A binder for this site on a DNA-binding response regulator has to satisfy two kinds of chemistry at once. Exposed glutamates on a helical surface lie beside a small nonpolar patch of leucine, alanine and methionine, with charged loop residues at the edge. Covering the patch means approaching those charges, which are costly to strip of water unless they receive a partner. All structures and binding changes described here are computed predictions, not laboratory measurements.

Target sequence: MALRILAVDDEADVLHLLETKLGKAGYEVSTARNGEEGVEKALAERPDIMVVDVMMPKKDGYEVVAEVKGMLGDDAPVIILLTAKGQEQDVIRGLSGGADDYIVKPFSPRELLERIRVALIRRGRISLPRDNAEACGGPDGE

Starting binder, a 114-residue nanobody: QVQLVESGGGLVQAEGSLRLSCLVSGDISRNYLLGWYRQAPGKQREFVARITSKDLTGYADSVRGRFTISKDNSKKTLYLQMGSLQPEDTAVYYCRLTQRDPYWGQGTQVTVSS

The two are predicted to dock like this:
Amino acid sequence: MALRILAVDDEADVLHLLETKLGKAGYEVSTARNGEEGVEKALAERPDIMVVDVMMPKKDGYEVVAEVKGMLGDDAPVIILLTAKGQEQDVIRGLSGGADDYIVKPFSPRELLERIRVALIRRGRISLPRDNAEACGGPDGE
Amino acid sequence: QVQLVESGGGLVQAEGSLRLSCLVSGDISRNYLLGWYRQAPGKQREFVARITSKDLTGYADSVRGRFTISKDNSKKTLYLQMGSLQPEDTAVYYCRLTQRDPYWGQGTQVTVSS
């Protein structure tokens, strides 16, 4: 089963880029065009990951994180925030509010994918790749 | 298809109580979100309360402590118990189901007189 990502951003071009790049990487991607839609879909669809833009009108990405974490607790998805360049306060606020990581725009798709993977491993949602870490070991262990 | 039918609205005195129901029929996913929204005349529709398929709840600040959302899976019914009603709670109340797509009921009028 493919892991599911909910991308939340008020800019359609950003959502299309994320759908394309994350979909190519094997994720099932859904989108939301604002913070309230993002919260609703997170609670209804229960994605494995959320990628949430911070700067959105009415309900910003920090409020999305707080509401999703408040409702779901430990069952909340992995949440990665997309933040503006050079904002130290944004990092502290995002992590204090329960986000798992952040990435500064503009970002490379490769960096986003790696941050998602690391956060999933840290949350125990996926395991480290066995084939690369245990090249000499052999693969028949289940 | 999903259908949502609200009932239980009406006229009530301030400080009174009212219980809204929403009958949910049709194909419902394992994971979903049910909720109540309201729209006063001339205002935008606003969130009131929500409950997940696993019974986790959330409330708008304006109703926290006064309203209680619940559901009965066997009756396929969503409830909103409204207490300590004020004239500002006067609105059409809508049931909403979100799964892959959102669904709305037709609404039920709640009028709170002073």
């Amino acid at each position: 089963m493919a892991l599911r990502i909910l991308a939340v951003d008020d800019e359609a071009d950003v959502l299309h880029l994320l759908e394309t790049k994350l979909g190519k990487a094997g994720y099932e991607v859904s989108t939301a065009r604002n913070g309230e839609e993002g919260v609703e879909k997170a609670l209804a669809e229960r994605p494995d990951i959320m990628v949430v833009d911070v700067m959105m009108p009415k309900k910003d990405g920090y409020e999305v994180v707080a509401e999703v974490k408040g409702m779901l607790g430990d069952d909340a998805p992995v949440i990665i925030l997309l933040t503006a360049k050079g904002q130290e306060q944004d990092v502290i606020r995002g992590l204090s509010g329960g986000a798992d990581d952040y990435i500064v725009k503009p970002f490379s798709p490769r960096e986003l994918l790696e941050r998602i993977r690391v956060a999933l491993i840290r949350r125990g949602r996926i395991s480290l790749p066995r084939d690369n870490a245990e090249a000499c070991g052999g693969p028949d262990g289940e | 298809q999903v259908q949502l039918v609200e009932s239980g609205g009406g006229l009530v005195q301030a400080e009174g109580s009212l219980r809204l129901s929403c009958l949910v029929s049709g194909d419902i996913s394992r994971n979903y979100l049910l909720g109540w929204y309201r729209q006063a005349p001339g205002k935008q529709r606003e969130f009131v309360a929500r409950i997940t398929s696993k019974d986790l709840t959330g409330y708008a600040d304006s109703v926290r402590g006064r309203f209680t959302i619940s559901k009965d899976n066997s009756k396929k019914t969503l409830y909103l118990q409204m207490g300590s009603l004020q004239p500002e709670d006067t609105a059409v109340y809508y049931c909403r189901l979100t799964q892959r797509d959102p669904y709305w009921g037709q609404g039920t009028q709640v009028t709170v007189s002073s």

Residues are numbered sequentially along each chain, not by an antibody scheme. In the starting model, binder R50, in the second binding loop (CDR2), forms salt bridges with target E36 and E67. Binder R96 (CDR3) and Y37 (framework) engage target E40, while binder L33 (CDR1) and L56 (CDR2) cover parts of the nonpolar patch. Each variant is made from the best design so far and compared with it.

The first variant combines R96L and T98H in CDR3. Binder R96 lies against target E40 and forms a salt bridge with it, and T98 rests on target A44. Assessed against the target, the variant shows a large predicted loss in affinity. No reliable bound arrangement emerges. Leaving target E40 without its counter-charge is a plausible cause, but the two substitutions are not separated.

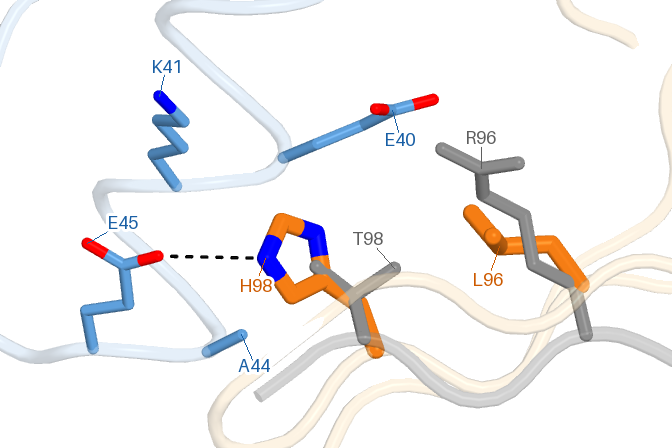
R96L and T98H near target E40, K41, A44 and E45, with old side chains in gray, new ones in orange and target residues in blue. These views use one predicted model apiece and draw its polar contacts as dashes; the discussion ignores those that don't recur across predictions.

The next variant pairs N31K in CDR1 with T98Y. Binder N31 contacts target R46, and T98 contacts target A44. There is reason to expect that the pair makes binding stronger, and both substitutions are carried forward. Y98 spreads across target E40, K41, A44 and E45 and hydrogen-bonds to E45, whereas K31 sits near the like charge of target R4. A broad ring with a polar tip plausibly suits this partly charged helix, although neither substitution can be credited alone.

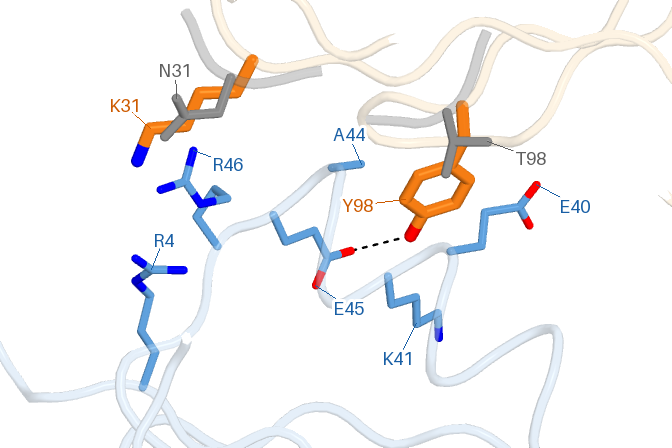
T98Y and N31K with target R4, E40, K41, A44, E45 and R46.

L56W puts tryptophan in place of the CDR2 leucine that lies against target M71 and L72. Carrying L56W, the binder is predicted to form a far weaker interaction than the best design so far. It can no longer be placed with confidence, so no contacts explain the loss. The indole may be hard to accommodate in this orientation of the binder.

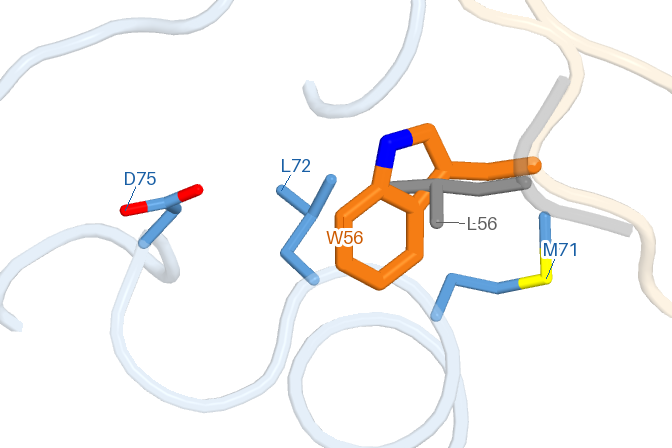
L56W beside target M71, L72 and D75.

L33V shortens the CDR1 side chain that touches target E40, L43 and A44. Introduced into the best design so far, the substitution tightens predicted binding and is kept. V33 only grazes target L43 and R46, and the binder shifts. Binder K31 leaves target R4, gaining a salt bridge with target D75 and a hydrogen bond from its own backbone to target R46. Binder Y37 gives up a hydrogen bond to target E36, and Y98 loses contact with target K41. The smaller residue probably helps indirectly, by letting the lysine reach an opposite charge.

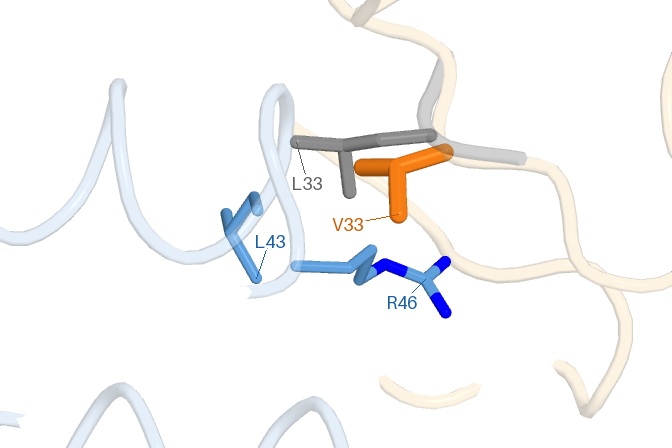
L33V with target L43 and R46, the old binder superimposed on the new pose.

L56N replaces a leucine that by now only brushes target G70 and M71. This variant shows a large computed gain in affinity and becomes the best design so far. N56 sits against target M71 and hydrogen-bonds to its backbone. Backbone carbonyls near the end of a helix often lack partners within the helix, and a short amide side chain appears well placed to supply one.

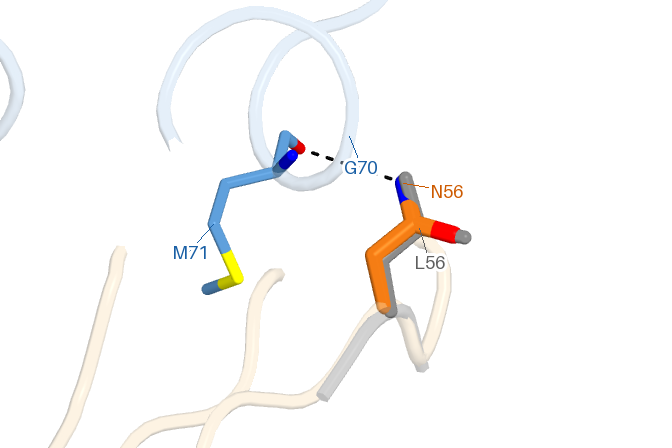
L56N beside target G70 and M71.

R30S in CDR1 and T57Y in CDR2 are then made together. Binder R30 has no persistent target contact, and T57 touches target M71 only lightly. The pair is expected to make binding weaker and is not kept. S30 remains out of contact and Y57 still only skims target M71, but the binder moves. Its V33 gains contact with target A44 and its Y37 hydrogen-bonds to target E36, while K31 loses its links to target R46 and D75. The exchange appears unfavorable.

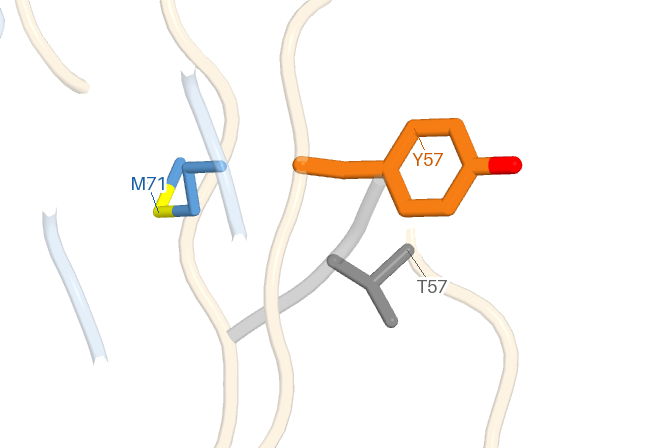
T57Y, from the paired variant, beside target M71.

R30S alone removes the same arginine, which has no regular partner on the target. With this substitution, the modelled interaction roughly matches that of the best design so far, which stays unchanged. The serine finds no partner either, suggesting that this side chain contributes little to the interface.

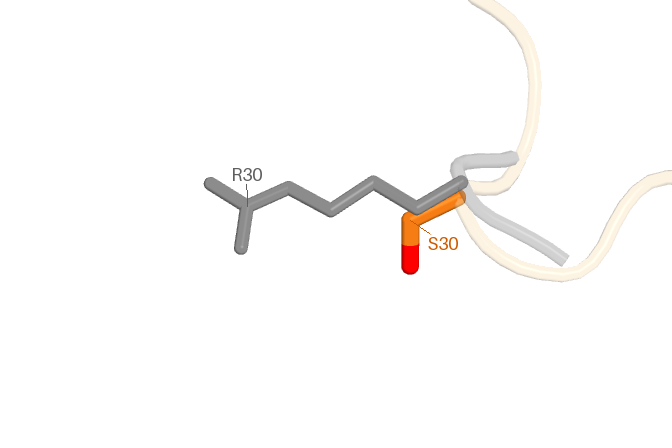
R30S, with no target residue close enough to be drawn.

T57Y alone enlarges the binder residue at the fringe of target M71. Built into the best design so far, it loosens predicted binding. The ring adds no firm contact, and the shift seen in the paired variant recurs, again separating binder K31 from target R46 and D75. T57Y is therefore enough to account for that earlier loss, probably through its effect on how the binder sits.

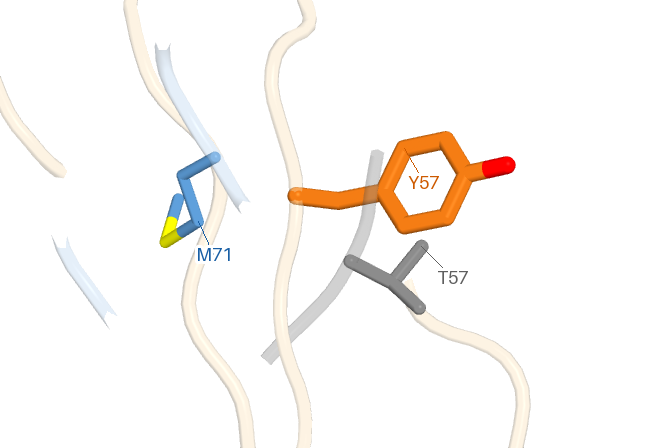
T57Y as a single substitution beside target M71.

Another variant combines R50K with Y98T. Binder R50 bridges target E36 and E67 while lying against L43 and M71, and binder Y98 covers target E40, L43 and A44. The result is a large predicted loss in affinity, with no dependable model of the complex. Lysine keeps the charge but lacks the broad guanidinium group that can span two carboxylates, and threonine offers much less surface than tyrosine. Either change or both could be responsible.

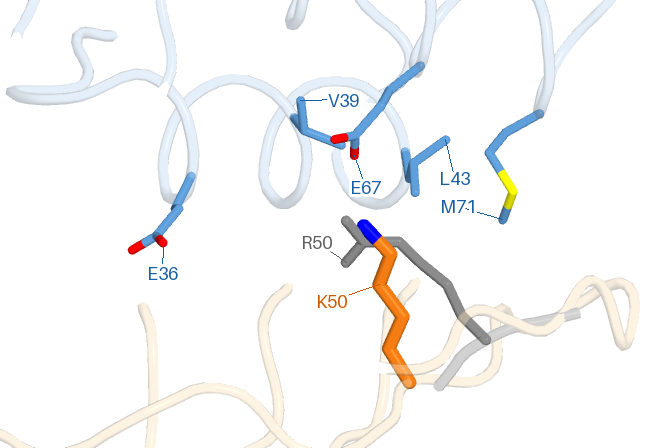
R50K among target E36, V39, L43, E67 and M71.

T52R lengthens a CDR2 residue that rests on target M71. There is reason to expect weaker binding from this substitution. R52 contacts target M71 and L72, hydrogen-bonds to the L72 backbone and forms a salt bridge with target D75, but it also approaches the positive target R46. Binder K31 loses target D75, and the hydrogen bond from binder N56 moves from the backbone of target M71 to that of G70. The arginine seems to compete for an acid that already has a partner while adding repulsion.

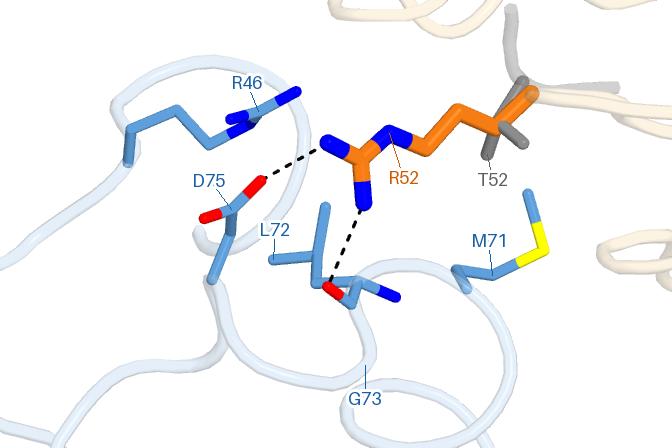
T52R with target R46, M71, L72, G73 and D75.

N56I and Y98R together replace the asparagine bonded to the backbone of target M71 and the tyrosine over target E40, L43 and A44. Carrying both, the binder forms a far weaker predicted interaction than the best design so far. Its position on the target is uncertain. An isoleucine side chain cannot hydrogen-bond, and arginine may cover the helix less well than a ring, but their separate effects are unknown.

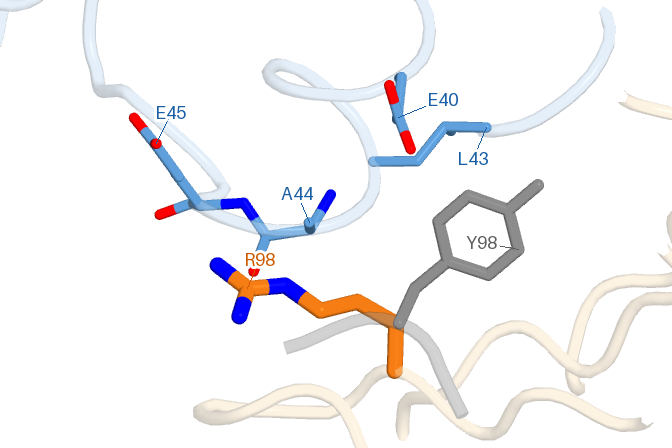
Y98R with target E40, L43, A44 and E45, the variant superimposed on the earlier design's pose.

R50T and N56G shorten two CDR2 residues, the first paired with target E36 and E67 and the second bonded to target M71. In the best design so far, these substitutions greatly loosen modelled binding. The binder repositions, with T50 hydrogen-bonding to the backbone of target M71 and the G56 backbone to target D75. Binder K31 loses its salt bridge and backbone hydrogen bond and returns toward target R4. The new bonds apparently cannot make up for the lost charge pairs.

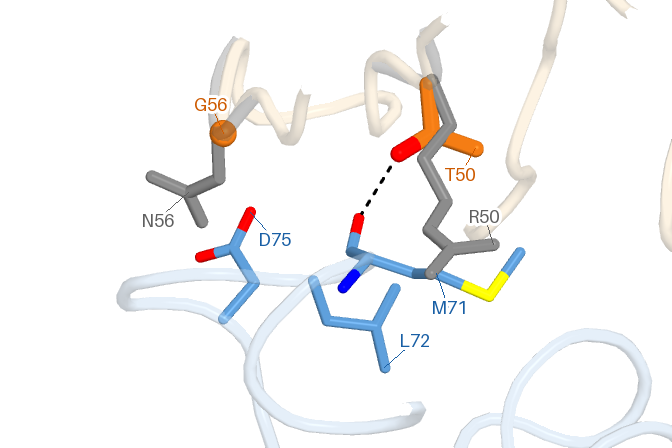
R50T and N56G with target M71, L72 and D75, the old binder superimposed on the new pose.

I51V trims one carbon from a CDR2 residue in marginal contact with target M71. The variant shows a large computed loss in affinity. V51 has no lasting target contact, the binder shifts, and its K31 disengages from target R46 and D75. The isoleucine may support the shape of CDR2 from within, since its direct contact seems too slight to explain the effect.

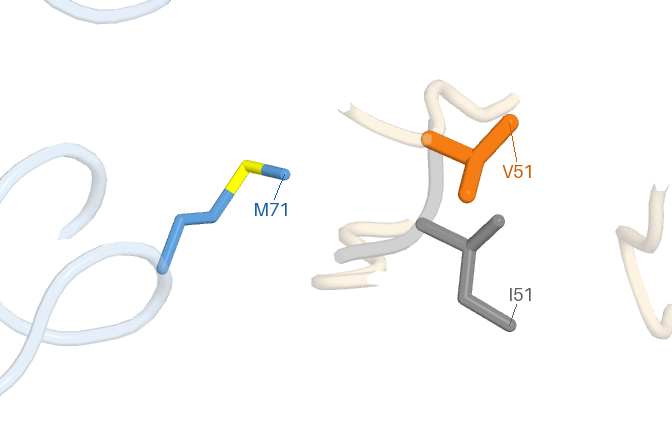
I51V near target M71.

D55G removes a CDR2 side chain that makes no consistent contact with the target. It is expected to make binding much weaker. G55 also stays clear of the target, while binder K31 now lies against the like-charged target R46. These contacts do not readily explain so large a loss, and added loop flexibility from glycine is one possibility.

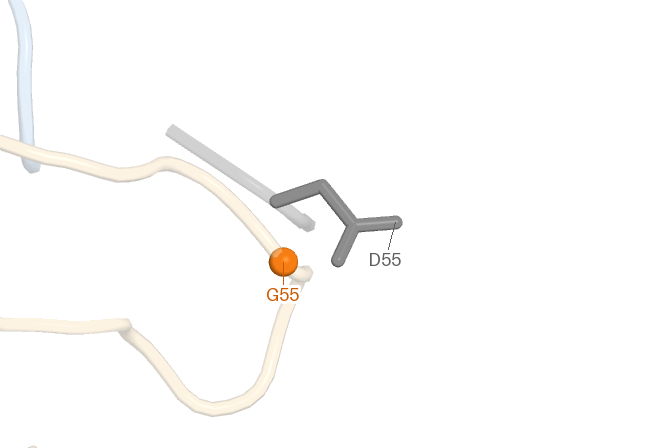
D55G, with no target residue near enough to appear.

N56Y exchanges the amide bonded to the backbone of target M71 for an aromatic ring. Carrying it, the binder is predicted to interact more weakly than the best design so far. Y56 lies against target G70 and M71 without the hydrogen bond. This supports the inference that a well-placed polar group is worth more here than added surface.

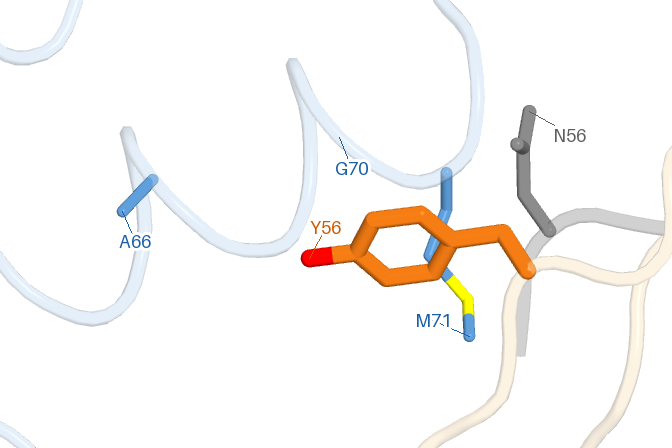
N56Y with target A66, G70 and M71.

R50L places a nonpolar residue where the binder's arginine pairs with target E36 and E67 and touches target L43 and M71. Introduced into the best design so far, it sharply loosens predicted binding. No trustworthy bound structure results. Leucine could in principle suit the nonpolar patch, so the loss suggests that the reach and charge of arginine are what this position needs.

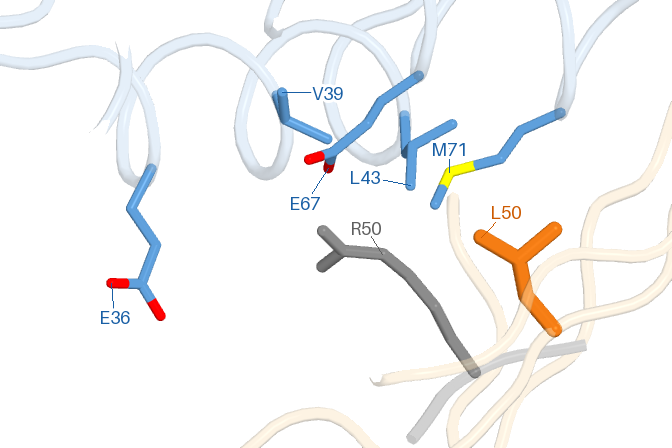
R50L among target E36, V39, L43, E67 and M71.

The best design overall carries N31K, L33V, L56N and T98Y. It is predicted to bind far more strongly than the starting nanobody, and its interface is modelled with confidence.

Final sequence: QVQLVESGGGLVQAEGSLRLSCLVSGDISRKYVLGWYRQAPGKQREFVARITSKDNTGYADSVRGRFTISKDNSKKTLYLQMGSLQPEDTAVYYCRLYQRDPYWGQGTQVTVSS

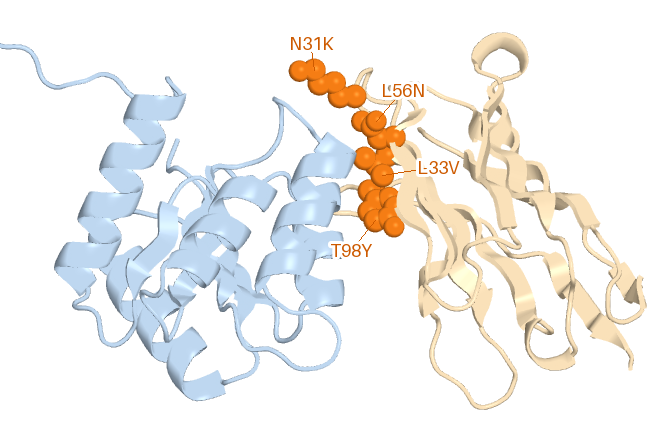
The whole final complex, with the target in pale blue, the binder in pale orange and the side chains that differ from the start as orange spheres.

For this target, the predictions favor a binder that pairs the helical glutamates while covering the nonpolar patch beside them. Arginine at binder position 50 does both, reaching target E36 and E67 across L43 and M71, and every variant that replaces it fares far worse. Binder R96 and Y37 satisfy target E40, and binder R100 adds a salt bridge to target E28 and a backbone hydrogen bond to target A44. The favored design also has tyrosine at 98 over target E40, L43 and A44 and lysine at 31 paired with target D75, although neither is tested alone. Single substitutions support a small nonpolar valine at binder position 33 and an asparagine at 56 that bonds to the backbone of target M71.

The predictions disfavor hydrophobic or aromatic side chains in place of binder N56, a competing positive charge at 52, and tyrosine at 57. Several variants with weaker predicted binding gain new contacts while separating binder K31 from target D75, so an added contact should be weighed against what it displaces. The predictions also favor keeping binder I51 and D55, which matter despite having little or no contact with the target.